# Side-chain replacements in a nanobody against a Selenomonas glutaredoxin domain

The target is a glutaredoxin domain-containing protein from Selenomonas.

Target sequence, possibly one domain of the protein: MKKLTMIVMQGCPYCAAAKRAVKELKAEQAVYAPLVVEELEDGSAAAQAYGKDYYYVPSIFIEGEKCFEAQPGQSDAVIKQAVARAFDRALRD

Starting nanobody, numbered sequentially rather than by an antibody scheme: QVQLVESGGGLVQAGGSLRLSCAASGFIFEFNNIYWYRQAPGKEREWVAAIFILLDYTEYADSVKGRFTISRDNAKNTVYLQMNSLKPEDTAVYYCYVRLRGAYWGQGTQVTVSA

A model of the two together, with the target as the first chain:
């Protein structure tokens, strides 16, 4: 399984929804429980490696490839579905 | 050309109020989100408040909740930070910030709160 990296910002409601979705999905499905989701704050040194690869947060990367970027107006349900797709991708070989 | 210009800083006594402005240009204001950060001497820059303009959603750092209010005027492409019940600990340079396909900071405005 591959590590997920999620770029976040404090005070972002989409980021809060994604963090809730990570917690919920891991509780709902045992296969997701061992997945590693590393959170990087926008503007941090570690996030600079992703610098121009995202516009909106949260953005989710697996091995440097963006698999989700939130868009203005997306609902909690849409974000949860996107996190689940990212989890399924991280489980694939 | 992306530009953020802060204004409204100054010297105020503890318990006082100030209103900061962040005039924005060079991007679609309504589809983006404006953050306020501050940096005190010898400290790291810290988040203060955010407004998600399309959502009409605001959020605050715990240290300023109930004292600071972020708002906007879409017609002027301007975000405001109303700072009430100011404390000496609020002394800092205040910056507005927008995340686009890069990080964009204003020049900063100094707020000094005397005891």
């Amino acid at each position: 399984m591959k590590k997920l990296t999620m770029i976040v910002m404090q005070g972002c409601p989409y980021c809060a929804a994604a963090k809730r979705a990570v917690k919920e999905l891991k509780a709902e499905q045992a296969v997701y429980a061992p997945l590693v989701v590393e959170e990087l704050e926008d503007g941090s040194a570690a996030a600079q490696a992703y610098g121009k690869d995202y516009y909106y947060v949260p953005s989710i990367f697996i091995e440097g490839e963006k698999c989700f970027e939130a868009q203005p107006g997306q609902s909690d349900a849409v974000i949860k579905q996107a996190v689940a797709r990212a989890f399924d991708r991280a489980l694939r070989d | 050309q992306v530009q953020l210009v802060e204004s409204g800083g100054g010297l105020v006594q503890a318990g006082g109020s100030l209103r900061l402005s962040c005039a924005a240009s060079g991007f679609i204001f309504e589809f983006n989100n404006i953050y306020w950060y501050r940096q005190a001497p010898g400290k790291e820059r810290e988040w203060v408040a955010a407004i998600f303009i399309l959502l009409d959603y605001t959020e605050y750092a715990d240290s300023v909740k109930g004292r600071f209010t972020i708002s906007r005027d879409n017609a002027k492409n301007t975000v405001y930070l109303q700072m009430n019940s100011l404390k000496p600990e609020d002394t800092a340079v205040y910056y507005c910030y927008v995340r686009l396909r890069g990080a964009y900071w204003g020049q900063g405005t100094q707020v000094t709160v005397s005891a």

All structures and binding effects here come from computation, and none from measurement.

1. Glu30→Arg reverses the charge of a binder CDR1 residue that has no lasting contact with the target. The replacement is expected to make no real difference, so the starting design remains the reference. Arginine finds no partner either, which probably explains the indifference.

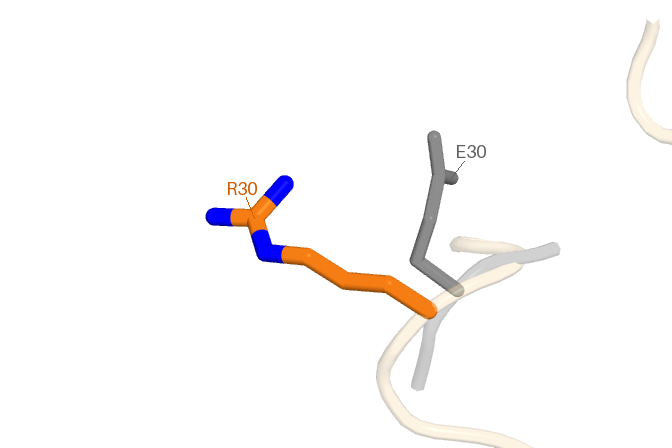
Glu30→Arg, with no target residue near enough to draw; close-ups show the old side chain in gray, the new in orange and target residues in blue. The close-ups each come from a single predicted structure, whose polar contacts are dashed; some don't hold up in repeat predictions, and the text doesn't count them.

2. Ile34→Met changes another CDR1 residue without a steady hold on the target. This is expected to hurt badly, and no reliable complex emerges. Target contacts do not explain it, though isoleucine may support the loop from within the nanobody.

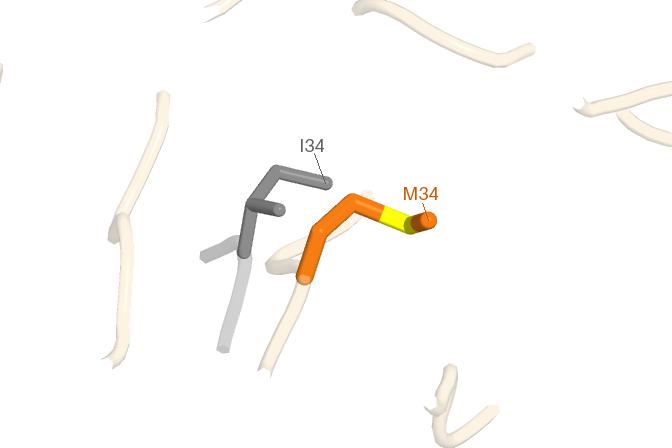
Ile34→Met, with no target residue close enough to show.

3. Leu100→Ser shrinks a CDR3 side chain that rests against target Tyr55. Predicted binding is about the same, and the reference stands. Serine only grazes Tyr55, binder Asn32 loses its contacts with that residue, and binder Arg99 loses a hydrogen bond to the backbone of target Tyr54. The leucine's bulk seems dispensable.

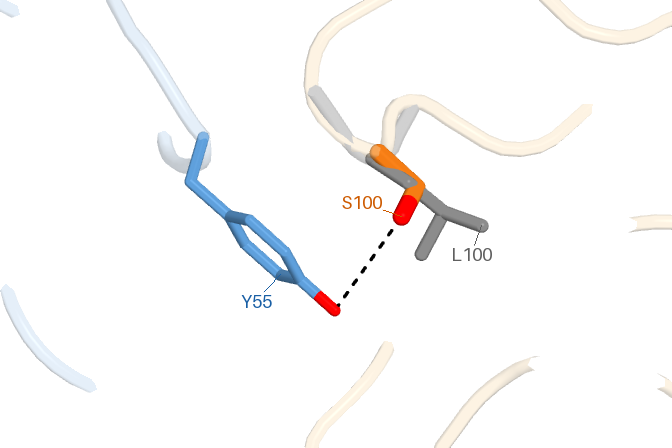
Leu100→Ser beside target Tyr55.

4. Tyr97→Asn replaces a CDR3 ring that lies against target Met9 and hydrogen-bonds to target Asp42. The candidate is expected to hurt binding severely, and its placement becomes uncertain. Asparagine can form hydrogen bonds, but probably lacks the reach and surface to serve both partners.

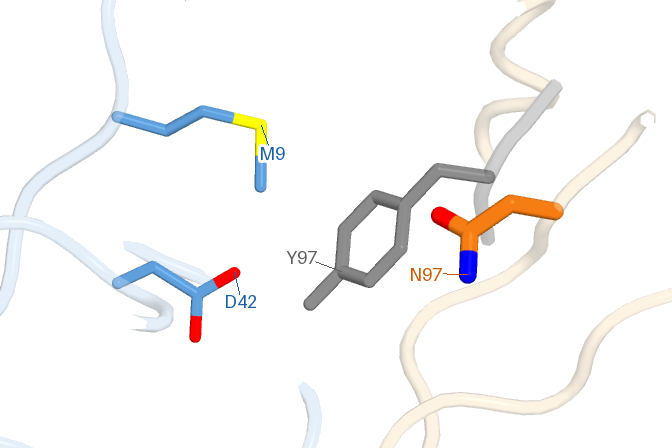
Tyr97→Asn with target Met9 and Asp42.

5. Tyr57→His alters the CDR2 ring that sits against target Pro13. The replacement is expected to hurt greatly, leaving no dependable binding arrangement. Proline pairs well with aromatic faces, and the smaller, more polar histidine may be a poorer partner.

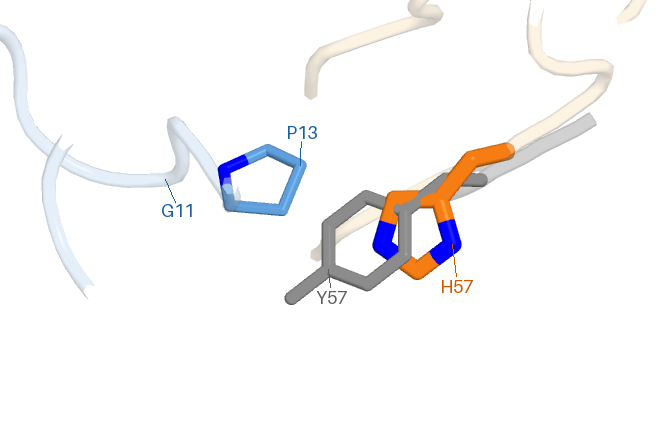
Tyr57→His near target Gly11 and Pro13.

6. Arg99→Thr acts on a CDR3 residue that forms a salt bridge with target Asp42 and hydrogen-bonds to the backbones of target Gly51 and Tyr54. It also leans on the Tyr54 side chain and hydrogen-bonds to it. This candidate is expected to hurt heavily and cannot be positioned with confidence. A short, neutral threonine presumably cannot sustain that network.

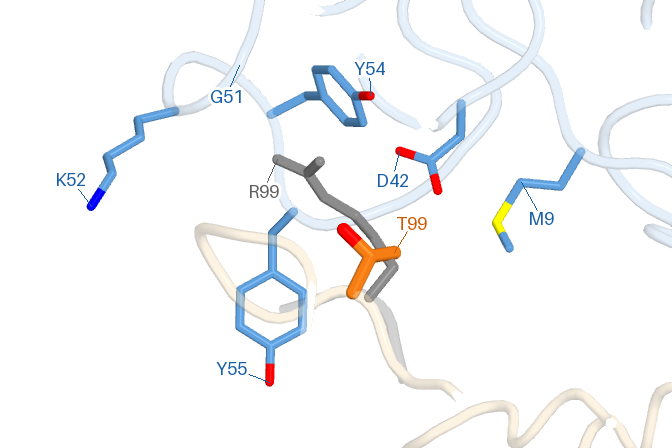
Arg99→Thr, overlaid on the reference's pose, with target Met9, Asp42, Gly51, Lys52, Tyr54 and Tyr55.

7. Leu100→Glu puts an acid in place of the leucine touching target Tyr55. The change is expected to hurt substantially, and the complex is no longer well defined. Since serine is tolerated, the likely problem is a poorly accommodated negative charge rather than lost hydrophobic contact.

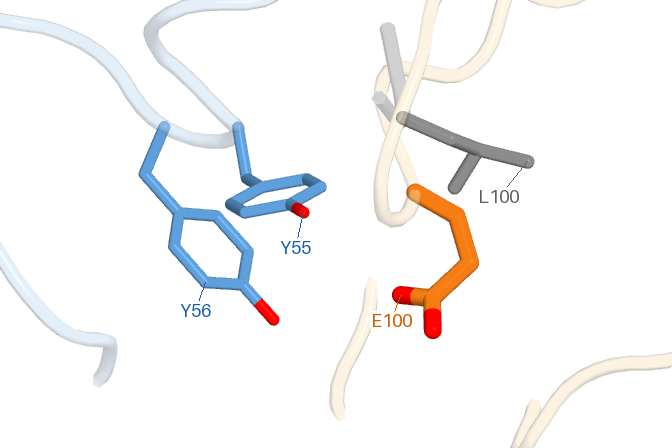
Leu100→Glu with target Tyr55 and Tyr56.

8. Leu55→Tyr enlarges the CDR2 residue that meets target Tyr14. It is expected to hurt a great deal, with no trustworthy fit to the target. The space may suit a compact aliphatic group better than a long ring with a hydroxyl.

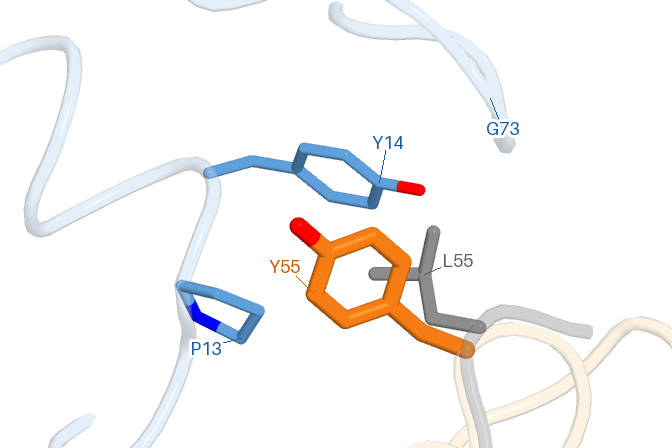
Leu55→Tyr among target Pro13, Tyr14 and Gly73.

9. Phe52→Leu removes a CDR2 ring that spans target Cys12, Pro13 and Tyr14. This too is expected to hurt badly, and the binder's position is left unresolved. Leucine is hydrophobic, but probably cannot cover three residues as the broad, flat ring does.

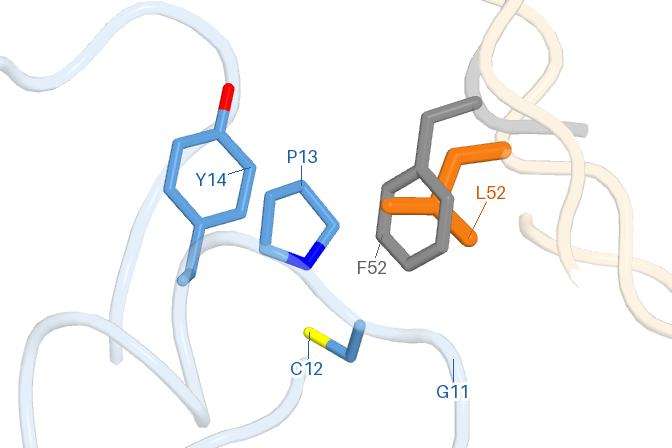
Phe52→Leu against target Gly11, Cys12, Pro13 and Tyr14.

10. Phe31→Ile changes a CDR1 residue that only brushes target Tyr56 and Pro72. It is expected neither to help nor to hurt appreciably, and is not kept. Isoleucine makes the same faint contacts, so the ring seems unnecessary. Elsewhere, binder Asn32 lets go of target Tyr55, while binder Arg101 moves away from the like-charged target Lys66.

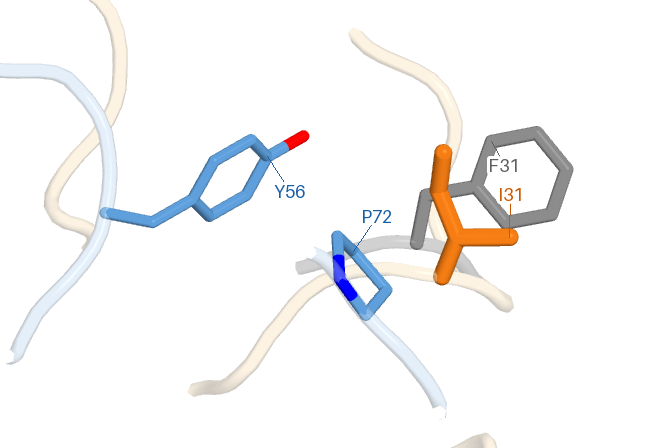
Phe31→Ile with target Tyr56 and Pro72.

11. Leu54→Ile shifts the branch point of the CDR2 side chain that contacts target Pro72. The replacement is expected to hurt severely and yields no convincing complex. Size and hydrophobicity are unchanged, so branching next to the backbone may disturb the fit or the loop's shape.

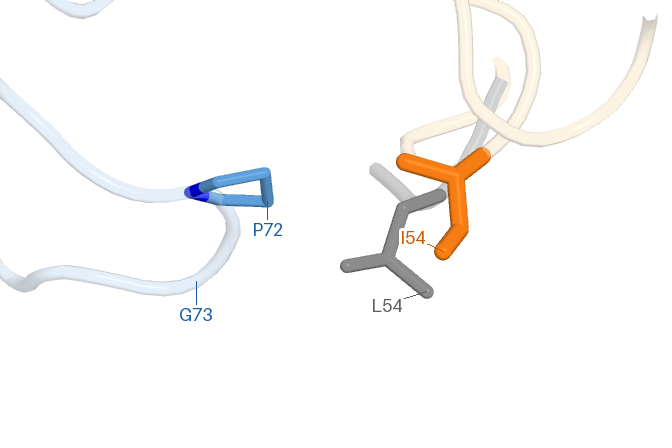
Leu54→Ile near target Pro72 and Gly73.

12. Tyr57→Trp offers a larger ring in place of the tyrosine on target Pro13. The candidate is expected to hurt greatly, and its docking is uncertain. Taken with histidine, this suggests that tyrosine's particular shape or hydroxyl matters beyond its being aromatic.

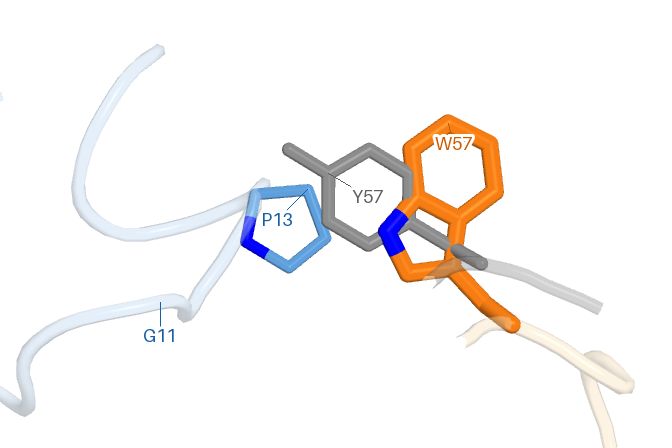
Tyr57→Trp near target Gly11 and Pro13.

13. Phe31→Leu again replaces the ring that lightly touches target Tyr56 and Pro72. This one is expected to help, and the Leu31 design becomes the reference. Leucine's contacts remain slight, so they do not explain the gain. Binder Arg101 leaves target Lys66, as it does with isoleucine, but binder Asn32 now keeps its hold on target Tyr55, which may account for the difference.

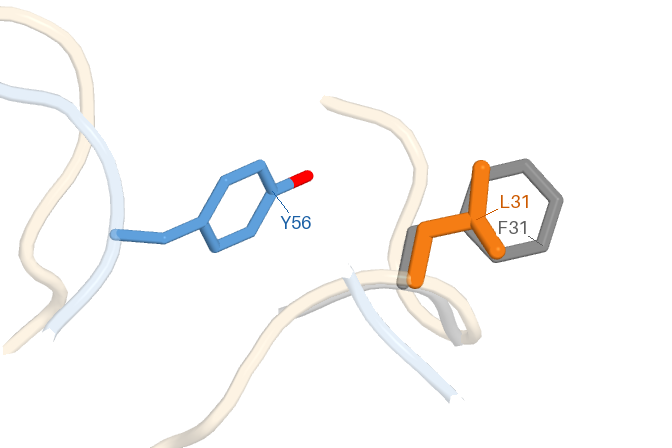
Phe31→Leu beside target Tyr56.

14. Asn32→Tyr enlarges a CDR1 residue that nestles against target Tyr55 and hydrogen-bonds to it. The replacement is expected to hurt heavily, and no binding mode can be trusted. Earlier candidates lose those contacts at little cost, so crowding by the new ring is the likelier cause.

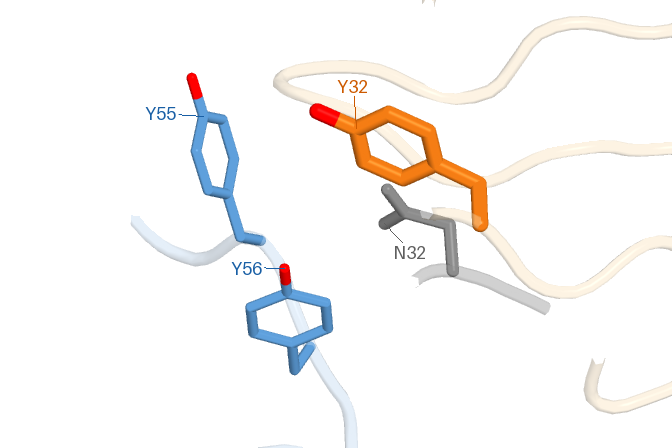
Asn32→Tyr with target Tyr55 and Tyr56.

15. Leu55→Ile reshapes the binder's contact with target Tyr14. It is expected to help, and Ile55 joins Leu31 in the reference. Isoleucine touches the same residue and adds no partner. Its more rigid, branched shape may simply fit better in a space that does not seem to accept tyrosine.

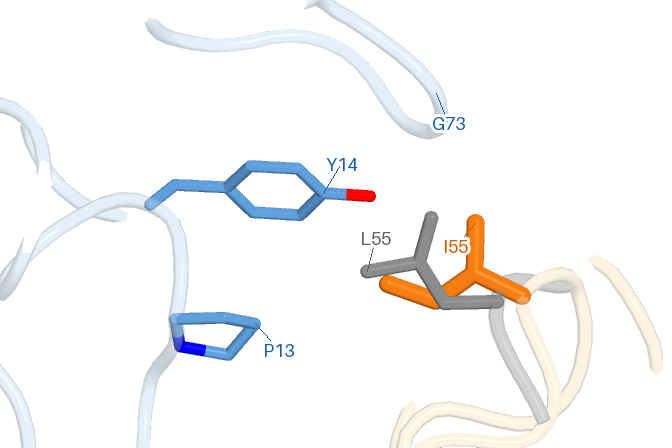
Leu55→Ile among target Pro13, Tyr14 and Gly73.

16. Arg101→Tyr replaces a CDR3 arginine whose approach to the positive target Lys66 comes and goes between models. In the starting design it also lies along target Lys52, Tyr54 and Tyr55. The candidate is expected to help and becomes the reference, carrying Leu31 and Ile55 with it. The new ring settles against target Tyr54 and Tyr55, probably supplying aromatic contact while removing any charge repulsion.

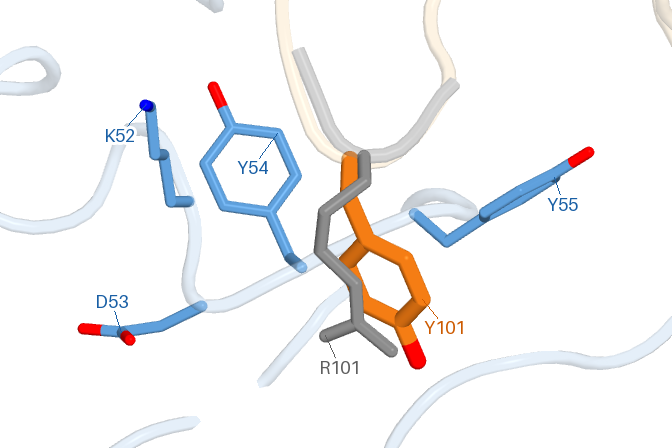
Arg101→Tyr with target Lys52, Asp53, Tyr54 and Tyr55.

17. Tyr57→His, now made in the updated reference, again changes the ring on target Pro13. Once more it is expected to hurt badly. This time histidine is seen touching Pro13, and binder Phe52 gains contact with target Gly11. Merely reaching the proline is apparently not enough to substitute for tyrosine.

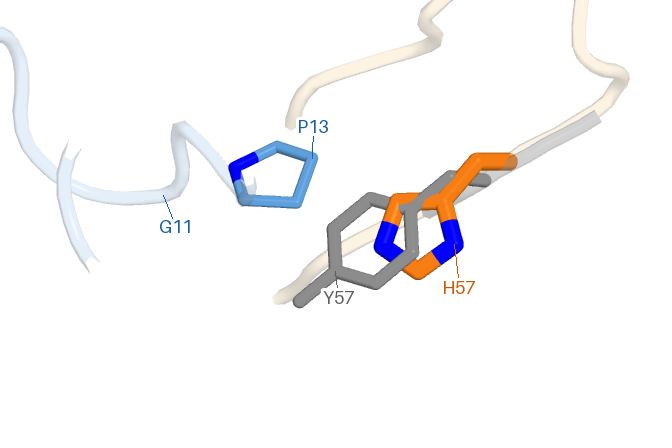
Tyr57→His in the updated reference, with target Gly11 and Pro13.

18. Glu59→Tyr replaces a CDR2 acid lying against target Gly11. The change is expected to hurt substantially. Tyrosine reaches target Pro13 as well as Gly11, but binder Tyr35 loses its hydrogen bond to the backbone of target Gln10, and binder Ile55 parts from target Tyr14. The extra bulk may push neighboring contacts out of alignment.

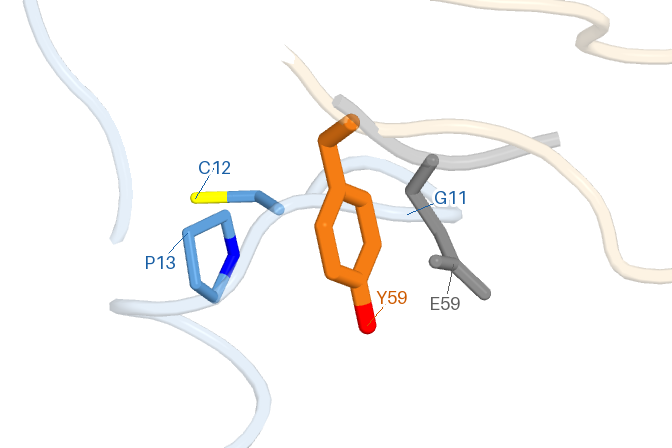
Glu59→Tyr with target Gly11, Cys12 and Pro13.

19. Asn33→Asp adds a negative charge to a CDR1 residue that just skims target Tyr56. It is expected to hurt severely, so the reference is unchanged. Aspartate keeps the faint contact, and binder Phe52 picks up target Gly11. Neither explains the loss, though an uncompensated charge at the interface could.

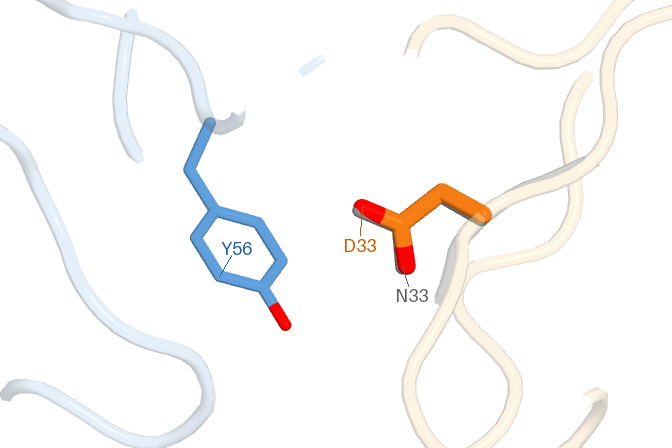
Asn33→Asp beside target Tyr56.

The best design is candidate 16, which combines Phe31→Leu, Leu55→Ile and Arg101→Tyr. Together they are expected to help greatly relative to the start, and the interface is modelled with confidence. In that model, the backbone of binder Leu31 also hydrogen-bonds to target Tyr56.

Final sequence: QVQLVESGGGLVQAGGSLRLSCAASGFIFELNNIYWYRQAPGKEREWVAAIFILIDYTEYADSVKGRFTISRDNAKNTVYLQMNSLKPEDTAVYYCYVRLYGAYWGQGTQVTVSA

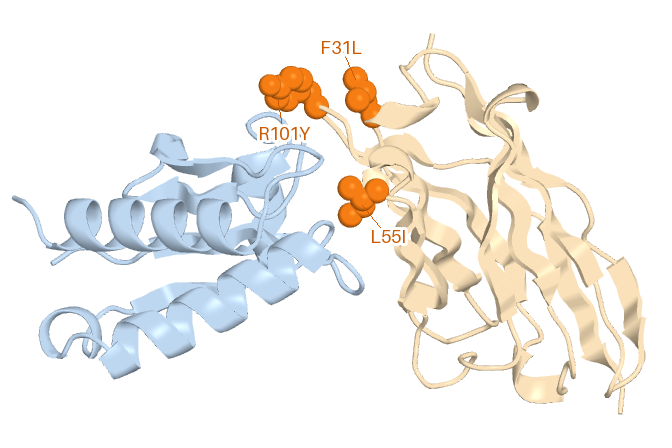
The final complex, with the target in pale blue, the binder in pale orange and side chains that differ from the start as orange spheres.

Around target Cys12, Pro13, Tyr14 and Pro72, the predictions favor closely fitted hydrophobic side chains on the binder. Phe52 spans the first three, Tyr57 covers Pro13, Ile55 meets Tyr14 and Leu54 meets Pro72. Shape matters, since isoleucine is preferred to leucine at position 55 but disfavored at 54. Binder Tyr35 and Trp47 hold the neighboring target stretch from Met9 to Gly11, although neither is tested by replacement.

At target Asp42, the predictions favor long side chains that donate hydrogen bonds: binder Tyr97, which also covers target Met9, and binder Arg99, which adds a salt bridge and ties in target Gly51 and Tyr54. Along the target's run of Tyr54, Tyr55 and Tyr56, they favor a neutral aromatic at binder position 101, a small amide at 32 and leucine at 31.

The replacements to avoid, on these predictions, are acids at binder positions 33 and 100, bulky rings at 32, 55 and 59, smaller side chains at 52, 97 and 99, histidine or tryptophan at 57, and methionine at 34.